# Substitutions in a minibinder against cytidine deaminase

The starting design was a helical minibinder of 65 residues, and its target was cytidine deaminase from Neoptera. All structures and binding effects described here came from computation, with nothing measured experimentally.

Target sequence: MSSQPGKLMTLDKTDAKVQNLIKVATAARELAYVPYSKFKVGCALLTDKGNIYTGCNVENASFGLAICAERTAITKAVSEGDRHFVSLAVVSEMTGPCQSVAPCGACRQFIHEFGVKNDILIYCYNISTNEVLEITSPELLPWGFRLIE

Starting binder: QSTLEYIFNDLERLERALKPFGKSDEEALKIYKEYKEAGSNLEAAKELLKEYLPDDYDIFIQIFQ

Computed backbone of the complex, before any changes:
């Protein structure tokens, strides 16, 4: 575990722009539709135009149809013609033995799609520990799947 | 009901939404009571946000519009 990519720090060690993005993601988490798991996740996506798009997870009775907060934010941005991403904050409240706040595998590939030309900085904040994992999109998904132009 | 009213109409939801913006649960309760006294409507929520979160008003509205 000690050789895992990324950098772990407390929230106060992040710069003001990162803290603001995490603040936005934390607030957006309150809109989550999670009647089955009760596990709320929020996301805030910063684009190169300076826009911030928020997302929250949306569960479904058919569990495979659930959409993560990251994909909600990304699809919103793309639907508005904004496709160049700088950074993304994902916020959850993990308790107990869980050690990772990083995106699930499907979300890693989804993020990877937009990180080919320029890396995306991902900040995974756990409210309960006050810890932020800072990781780049290629670090998040080594050997990510892509179709060559 | 607007998304802002959805947040303001439930004290616990309002507390959690305001916390990232530096408001304690006690401050959130004060805001909640003022919201109810002002008529529990969208305009009341906006006026209170201008008063208590002047620097964060625009981003708060963006999140919950």
């Amino acid at each position: 575990m000690s050789s895992q990519p990324g950098k772990l720090m407390t929230l106060d060690k992040t710069d003001a722009k990162v803290q603001n993005l995490i603040k936005v993601a934390t607030a957006a988490r309150e809109l989550a539709y999670v009647p089955y798991s009760k596990f709320k996740v929020g996301c805030a996506l910063l684009t190169d135009k300076g826009n911030i798009y928020t997302g929250c997870n949306v569960e479904n009775a058919s569990f495979g149809l659930a959409i993560c907060a990251e994909r909600t934010a990304i699809t919103k941005a793309v639907s508005e013609g904004d496709r160049h991403f700088v950074s993304l904050a994902v916020v959850s409240e993990m308790t107990g033995p869980c050690q990772s706040v990083a995106p699930c595998g499907a979300c890693r590939q989804f993020i990877h799609e937009f990180g080919v030309k320029n890396d995306i900085l991902i900040y995974c904040y756990n409210i309960s520990t006050n810890e932020v994992l800072e990781i780049t999109s290629p670090e998040l998904l080594p050997w990510g799947f892509r179709l060559i132009e | 009901q607007s998304t802002l009213e959805y947040i303001f109409n439930d004290l616990e939801r309002l507390e959690r939404a305001l916390k990232p913006f530096g408001k304690s649960d006690e401050e959130a309760l004060k805001i909640y009571k003022e919201y109810k006294e002002a008529g529990s409507n969208l305009e009341a929520a906006k006026e209170l946000l201008k008063e208590y979160l002047p620097d964060d008003y625009d981003i708060f509205i963006q999140i919950f519009q």

The binder sat against a helical stretch of the target. From helix 1, Thr3 and Tyr6 touched target Leu31. From helix 2, Pro20 met target Lys23 and Thr26, Phe21 met target Lys23 and Ala27, and Arg16 formed a salt bridge with target Glu30 while lying near the like charge of target Lys40. From helix 5, Ile59, Ile63 and Phe64 together covered target Val24, Ala27, Ala28 and Leu31. Beside them, Asp56 formed a salt bridge with target Lys23, and Gln62 hydrogen-bonded to the backbone of target Ile52.

Variant 1. L11P/P20I/Q62S changed Leu11 in helix 2, which had no lasting target contact, Pro20, which touched target Lys23 and Thr26, and Gln62, which bonded to target Ile52. The combination was predicted to be deleterious, and the starting design remained the incumbent. No reliable binding mode emerged. A new proline may have disturbed helix 2, though either of the other substitutions could have contributed.

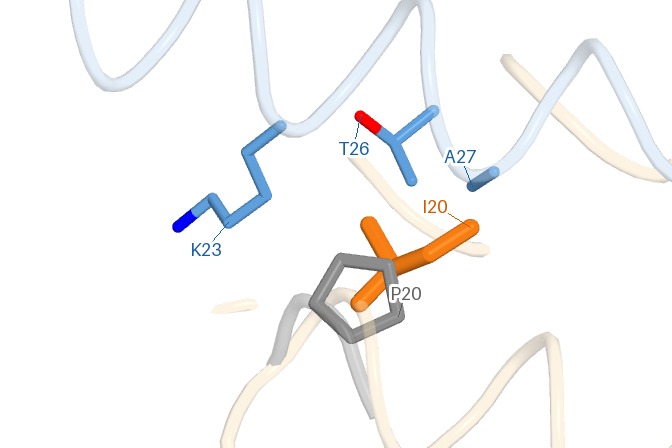
P20I is overlaid on the earlier pose, with the old side chain gray, the new one orange, and target Lys23, Thr26 and Ala27 blue. The close-ups each come from a single predicted structure, whose polar contacts are dashed; the discussion ignores those that don't recur across predictions.

Variant 2. T3N replaced the helix 1 threonine that rested on target Leu31. It was predicted to be beneficial and became the incumbent. Asn3 touched the same leucine, so the contacts did not explain why an amide served better than a branched alcohol.

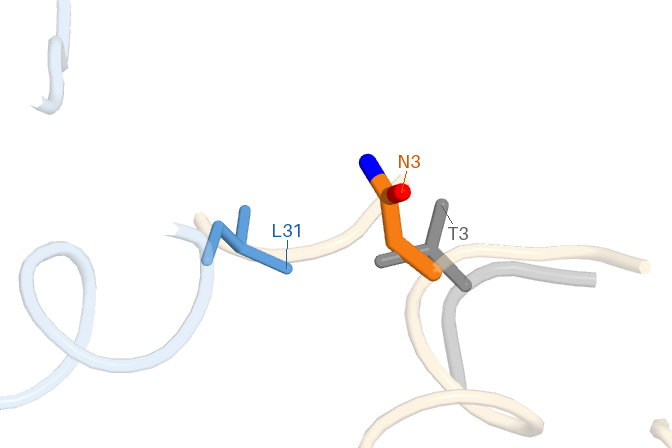
T3N is shown beside target Leu31.

Variant 3. I59L/Q65N altered Ile59, which lay against target Val24, and the terminal Gln65, which had no persistent partner. The pair was predicted to be neutral and was not retained. Leu59 still met target Val24 and Asn65 stayed free, suggesting that position 59 accepted another aliphatic side chain of the same size.

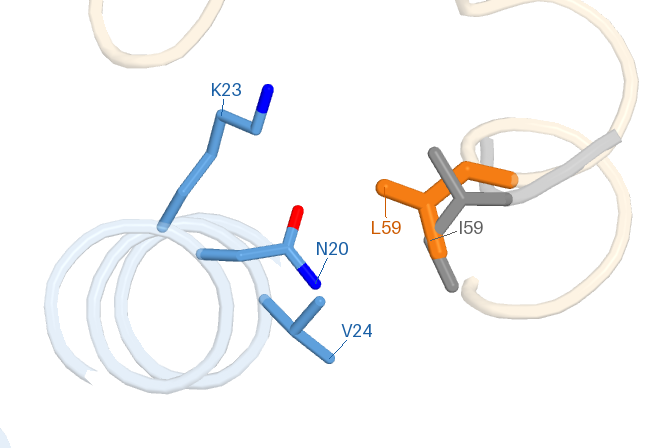
I59L is shown with target Asn20, Lys23 and Val24.

Variant 4. I63V shortened the helix 5 side chain covering target Val24, Ala27 and Ala28. Predicted to be deleterious, it was set aside. Val63 touched target Val24 and Thr54, binder Ala17 and Phe60 gained contact with target Ala27, and binder Arg13 reached target Glu30. In this background, those gains may not have offset the withdrawal of position 63 from both alanines and the loss of binder Gln62's hydrogen bond.

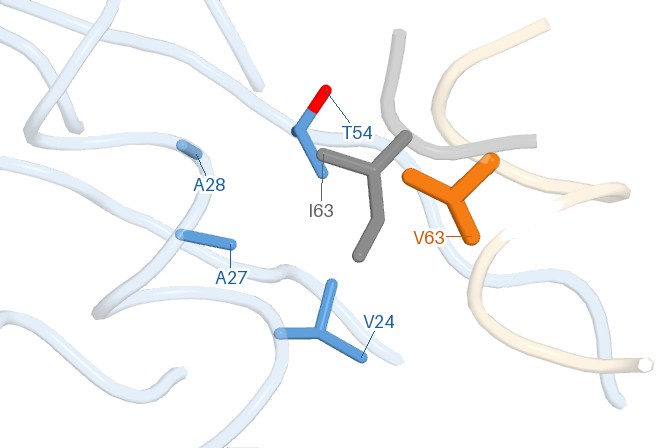
I63V is shown among target Val24, Ala27, Ala28 and Thr54.

Variant 5. R13A/P20K changed two helix 2 residues: Arg13, which grazed target Glu30, and Pro20, which sat on target Lys23 and Thr26. The effect was predicted to be strongly deleterious, and the binder could not be placed reliably. Lys20 may have been repelled by target Lys23, while Ala13 offered no positive charge to the target's glutamate.

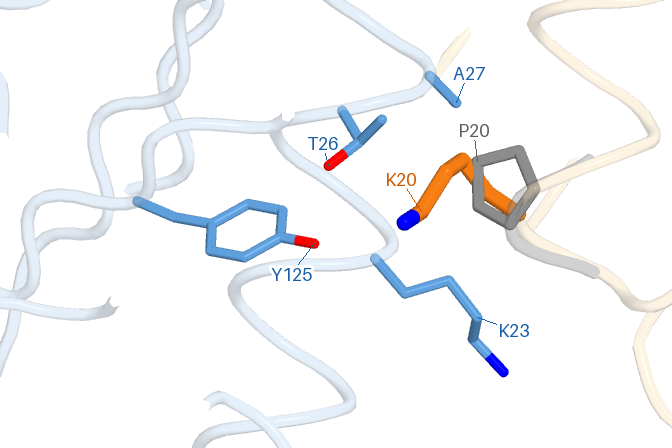
P20K is overlaid on the earlier pose near target Lys23, Thr26, Ala27 and Tyr125.

Variant 6. P20N/F64I replaced that same proline along with Phe64, which touched target Ala27 and Leu31. This pair was predicted to be strongly deleterious. It gave no trustworthy complex, perhaps because a polar amide and a smaller branched side chain filled the space of the two rings poorly. Their separate effects were unresolved.

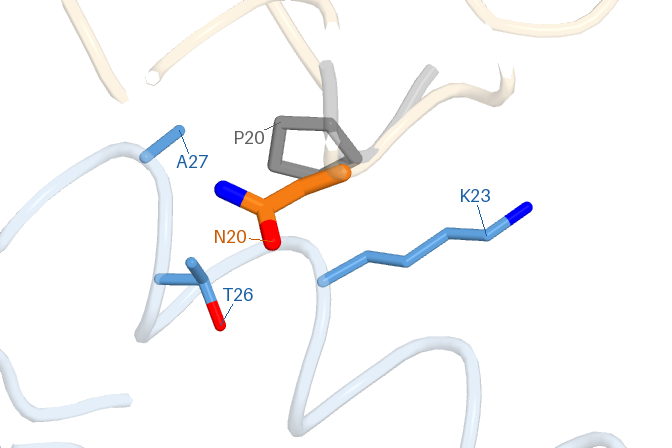
P20N is shown with target Lys23, Thr26 and Ala27.

Variant 7. I63T/F64H put more polar residues where helix 5 covered target Val24, Ala27, Ala28 and Leu31. It was predicted to be deleterious. The binder shifted, with Thr63 on target Val24 and Ile52, and His64 on target Val24, Ala27 and Ala28. His64 also hydrogen-bonded to that valine's backbone, while binder Gln62 lost its bond. Despite added contacts from helices 1 and 2, burying polar groups on this nonpolar patch probably cost more than it returned.

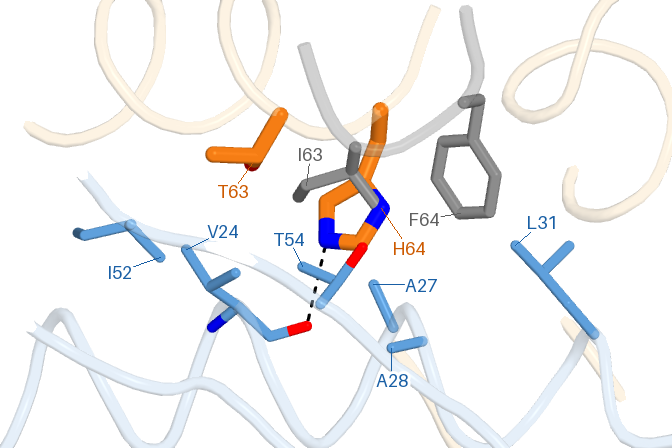
I63T/F64H is shown with target Val24, Ala27, Ala28, Leu31 and Ile52.

Variant 8. I59R exchanged the isoleucine on target Val24 for arginine. The substitution was predicted to be strongly deleterious and left the binding mode uncertain. Since leucine had been tolerated, the likely problem was a long, charged side chain facing a valine, close to the positive target Lys23.

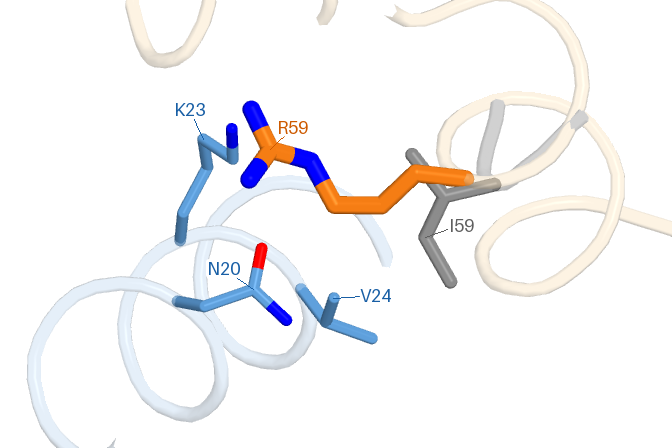
I59R is overlaid on the earlier pose beside target Asn20, Lys23 and Val24.

Variant 9. Y6E replaced the helix 1 tyrosine lying against target Leu31. It was predicted to be strongly deleterious, with no dependable placement of the binder. An aromatic ring offers leucine a broad nonpolar face, which a charged glutamate presumably could not supply.

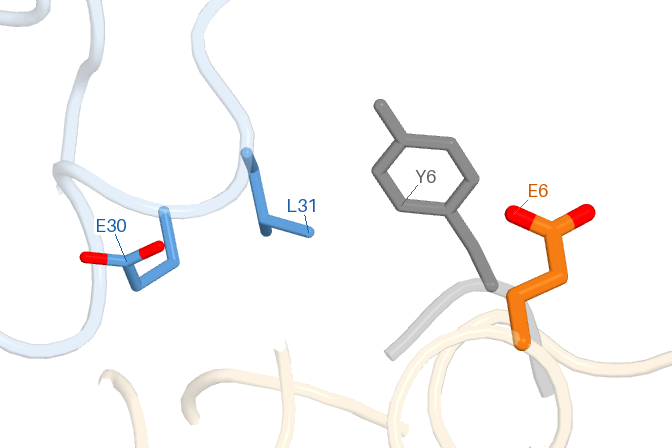
Y6E is shown beside target Glu30 and Leu31.

Variant 10. E51K/I63V/Q65N changed Ile63, on target Val24, Ala27 and Ala28, and two residues without stable target contacts, Glu51 in helix 4 and Gln65. Together they were predicted to be beneficial, and all three joined T3N in the incumbent. The binder shifted, placing Val63 on target Thr54. Binder Ile7, Arg13 and Arg16 gained contacts with target Ala27, Glu30 and Glu93, respectively. Arg16 also left the vicinity of target Lys40, while binder Gln62 lost its hydrogen bond. Reduced repulsion may have helped, but variant 7 had shown the same changes without benefit. As I63V alone had been deleterious, the gain depended on one or both accompanying substitutions, although neither made a lasting target contact.

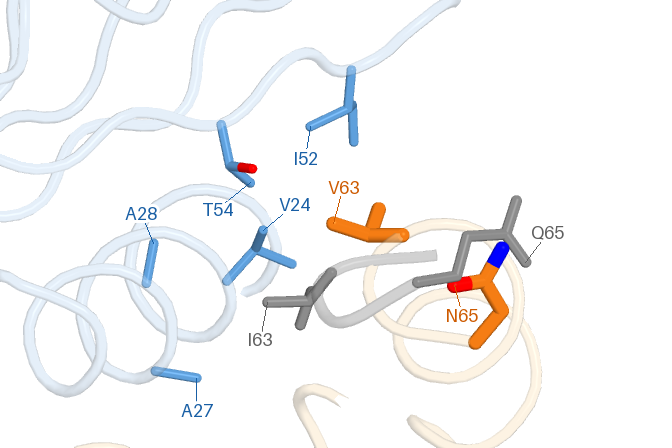
I63V/Q65N is shown with target Val24, Ala27, Ala28, Ile52 and Thr54.

Variant 11. A38G removed a methyl group in helix 3, away from the target. The change was predicted to be strongly deleterious. Gly38 made no contact either, but binder Phe60 lost its packing against target Val24. Glycine favors helices much less than alanine does, so a loosened fold may have affected the interface indirectly.

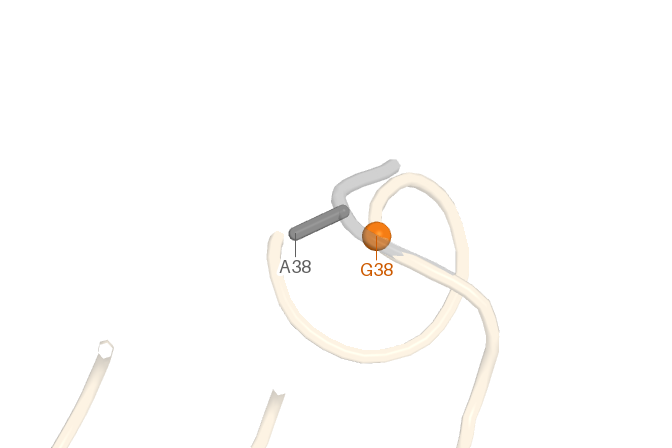
A38G is shown with no target residue near enough to draw.

Variant 12. E5Q neutralized a helix 1 glutamate that had no regular target partner. It was predicted to be strongly deleterious. Gln5 also stayed clear of the target, and binder Phe60 again parted from target Val24. The contacts offered little explanation for so large an effect.

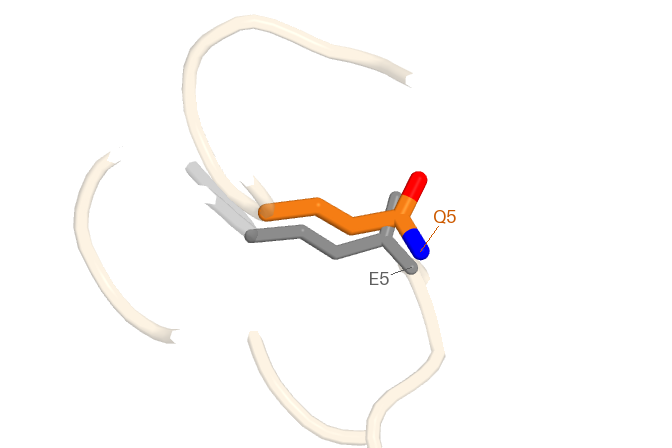
E5Q is shown with no target residue in drawing range.

Variant 13. Y6M/I7V/R13L altered Tyr6 on target Leu31, Ile7 on target Ala27 and Leu31, and Arg13 on target Glu30. Predicted to be strongly deleterious, the set produced no credible docking arrangement. Thinner packing around the target's leucine and loss of a positive charge near its glutamate were both plausible causes.

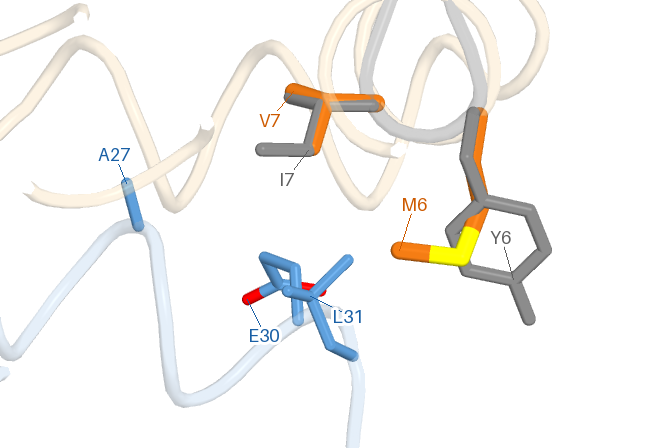
Y6M/I7V is overlaid on the earlier pose with target Ala27, Glu30 and Leu31.

Variant 14. I7Y introduced an aromatic ring where Ile7 met target Ala27 and Leu31. It was predicted to be strongly deleterious. Tyr7 only brushed the leucine, binder Asn3 and Tyr6 lost it, and binder Arg13 left target Glu30. The shifted binder gained contacts through Pro20 and Phe21, but the bulky ring appeared to have levered helix 1 away.

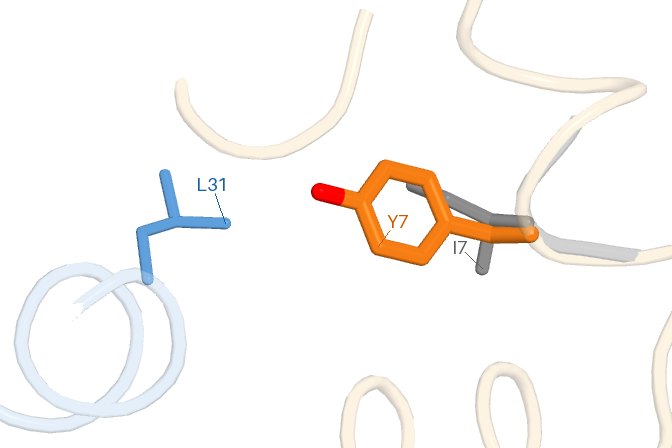
I7Y is shown near target Leu31, with the old binder overlaid on the new pose.

Variant 15. F64Y added a hydroxyl to the ring that now contacted target Val24, Ala27, Ala28, Leu31 and Thr54. This addition was predicted to be strongly deleterious, and no convincing complex resulted. The largely nonpolar site probably lacked either room or a suitable hydrogen-bond partner for the hydroxyl.

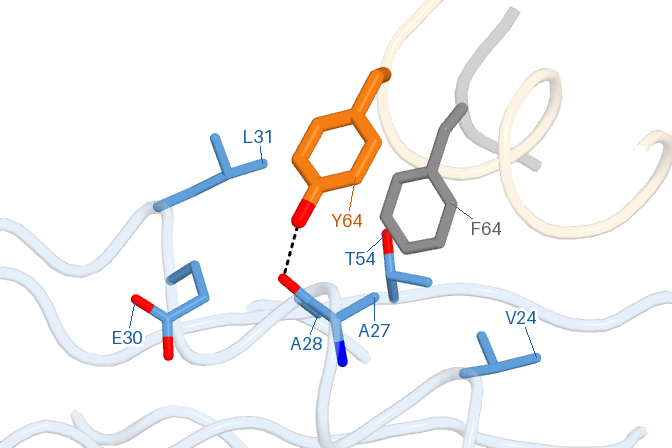
F64Y is shown among target Val24, Ala27, Ala28, Leu31 and Thr54.

Variant 16. F21N/F60Y changed Phe21 in helix 2, on target Lys23, and Phe60 in helix 5, on target Lys23, Val24 and Ala27. The pair was predicted to be beneficial, and both entered the incumbent. Asn21 kept the lysine contact, Tyr60 touched the lysine and valine, and binder Phe64 lost target Leu31 and Thr54. More polar side chains may have suited the charged lysine's surroundings, though neither substitution was tested alone.

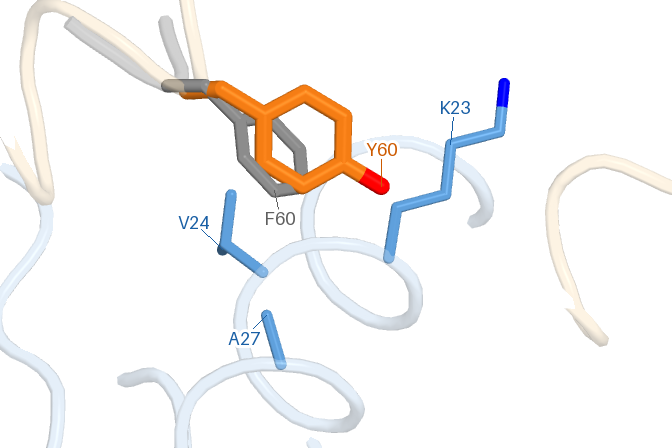
F60Y is shown with target Lys23, Val24 and Ala27.

Variant 17. K19L/V63F/F64W replaced Lys19 of helix 2, on target Ile127, Val63, now on target Val24, Ile52 and Thr54, and Phe64, on target Val24, Ala27 and Ala28. The result was predicted to be strongly deleterious, with the binder's position unresolved. Two enlarged neighbors may have overcrowded the helix 5 face, although K19L could also have mattered.

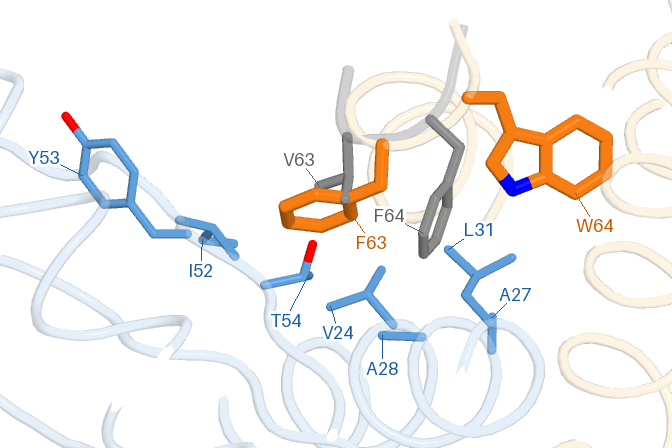
V63F/F64W is overlaid on the earlier pose near target Val24, Ala27, Ala28, Ile52 and Thr54.

Variant 18. R13M/F64I exchanged the arginine on target Glu30 and the phenylalanine on target Val24, Ala27 and Ala28. It was predicted to be strongly deleterious. Both new residues kept those partners, so the contacts alone did not explain the decline. Methionine's lack of charge or isoleucine's smaller surface might have been responsible.

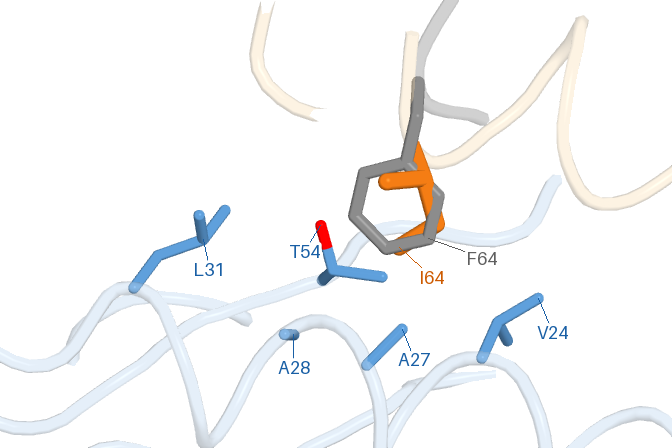
F64I is shown with target Val24, Ala27, Ala28, Leu31 and Thr54.

Variant 19. I59G/V63H/F64M changed three helix 5 residues that all touched target Val24 and together reached target Asn20, Ala27, Ala28, Ile52 and Thr54. The trio was predicted to be strongly deleterious and yielded no reliable pose. Removing one side chain, making another polar and replacing a ring with a flexible chain probably eroded the hydrophobic face.

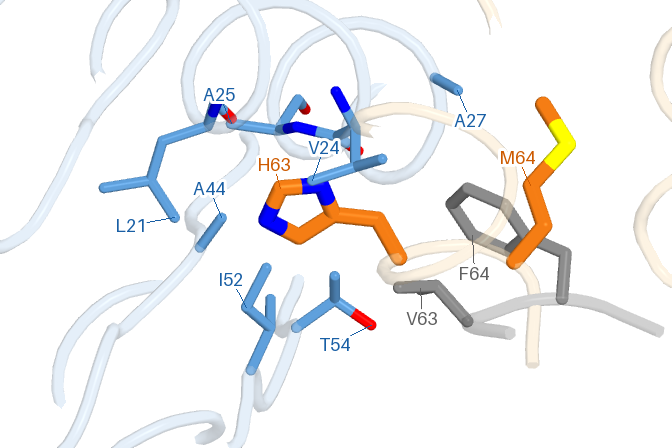
V63H/F64M is overlaid on the earlier pose near target Val24, Ala27, Ile52 and Thr54.

The best design was variant 16, which carried T3N/F21N/E51K/F60Y/I63V/Q65N. It was predicted to be far better than the start, and its interface was modelled with confidence.

Final binder: QSNLEYIFNDLERLERALKPNGKSDEEALKIYKEYKEAGSNLEAAKELLKKYLPDDYDIYIQVFN

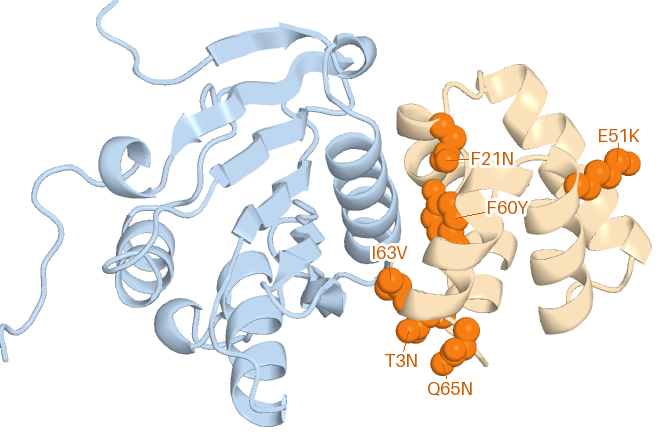
The final complex is shown with the target pale blue, the binder pale orange and side chains that differ from the start as orange spheres.

Against this target, the predictions favored a closely fitted nonpolar cover for target Val24, Ala27, Ala28 and Leu31. On binder helix 5, this meant an aliphatic residue at 59, isoleucine or valine at 63 depending on the background, and phenylalanine at 64, where even tyrosine was disfavored. On helix 1, it meant aromatic Tyr6 and aliphatic Ile7, with asparagine preferred to threonine at 3.

Around that core, the favored design surrounded target Lys23 with Pro20, the more polar Asn21 and Tyr60, and a salt bridge from Asp56. It also set Arg13 against target Glu30 and paired Arg16 with target Glu93. The predictions argued against charged replacements at binder positions 6 and 59, a bulky ring at 7, and polar or enlarged pairs at 63 and 64. They also supported keeping binder Pro20, though it was only changed in combinations, and Glu5 and Ala38, which mattered without any lasting contact with the target.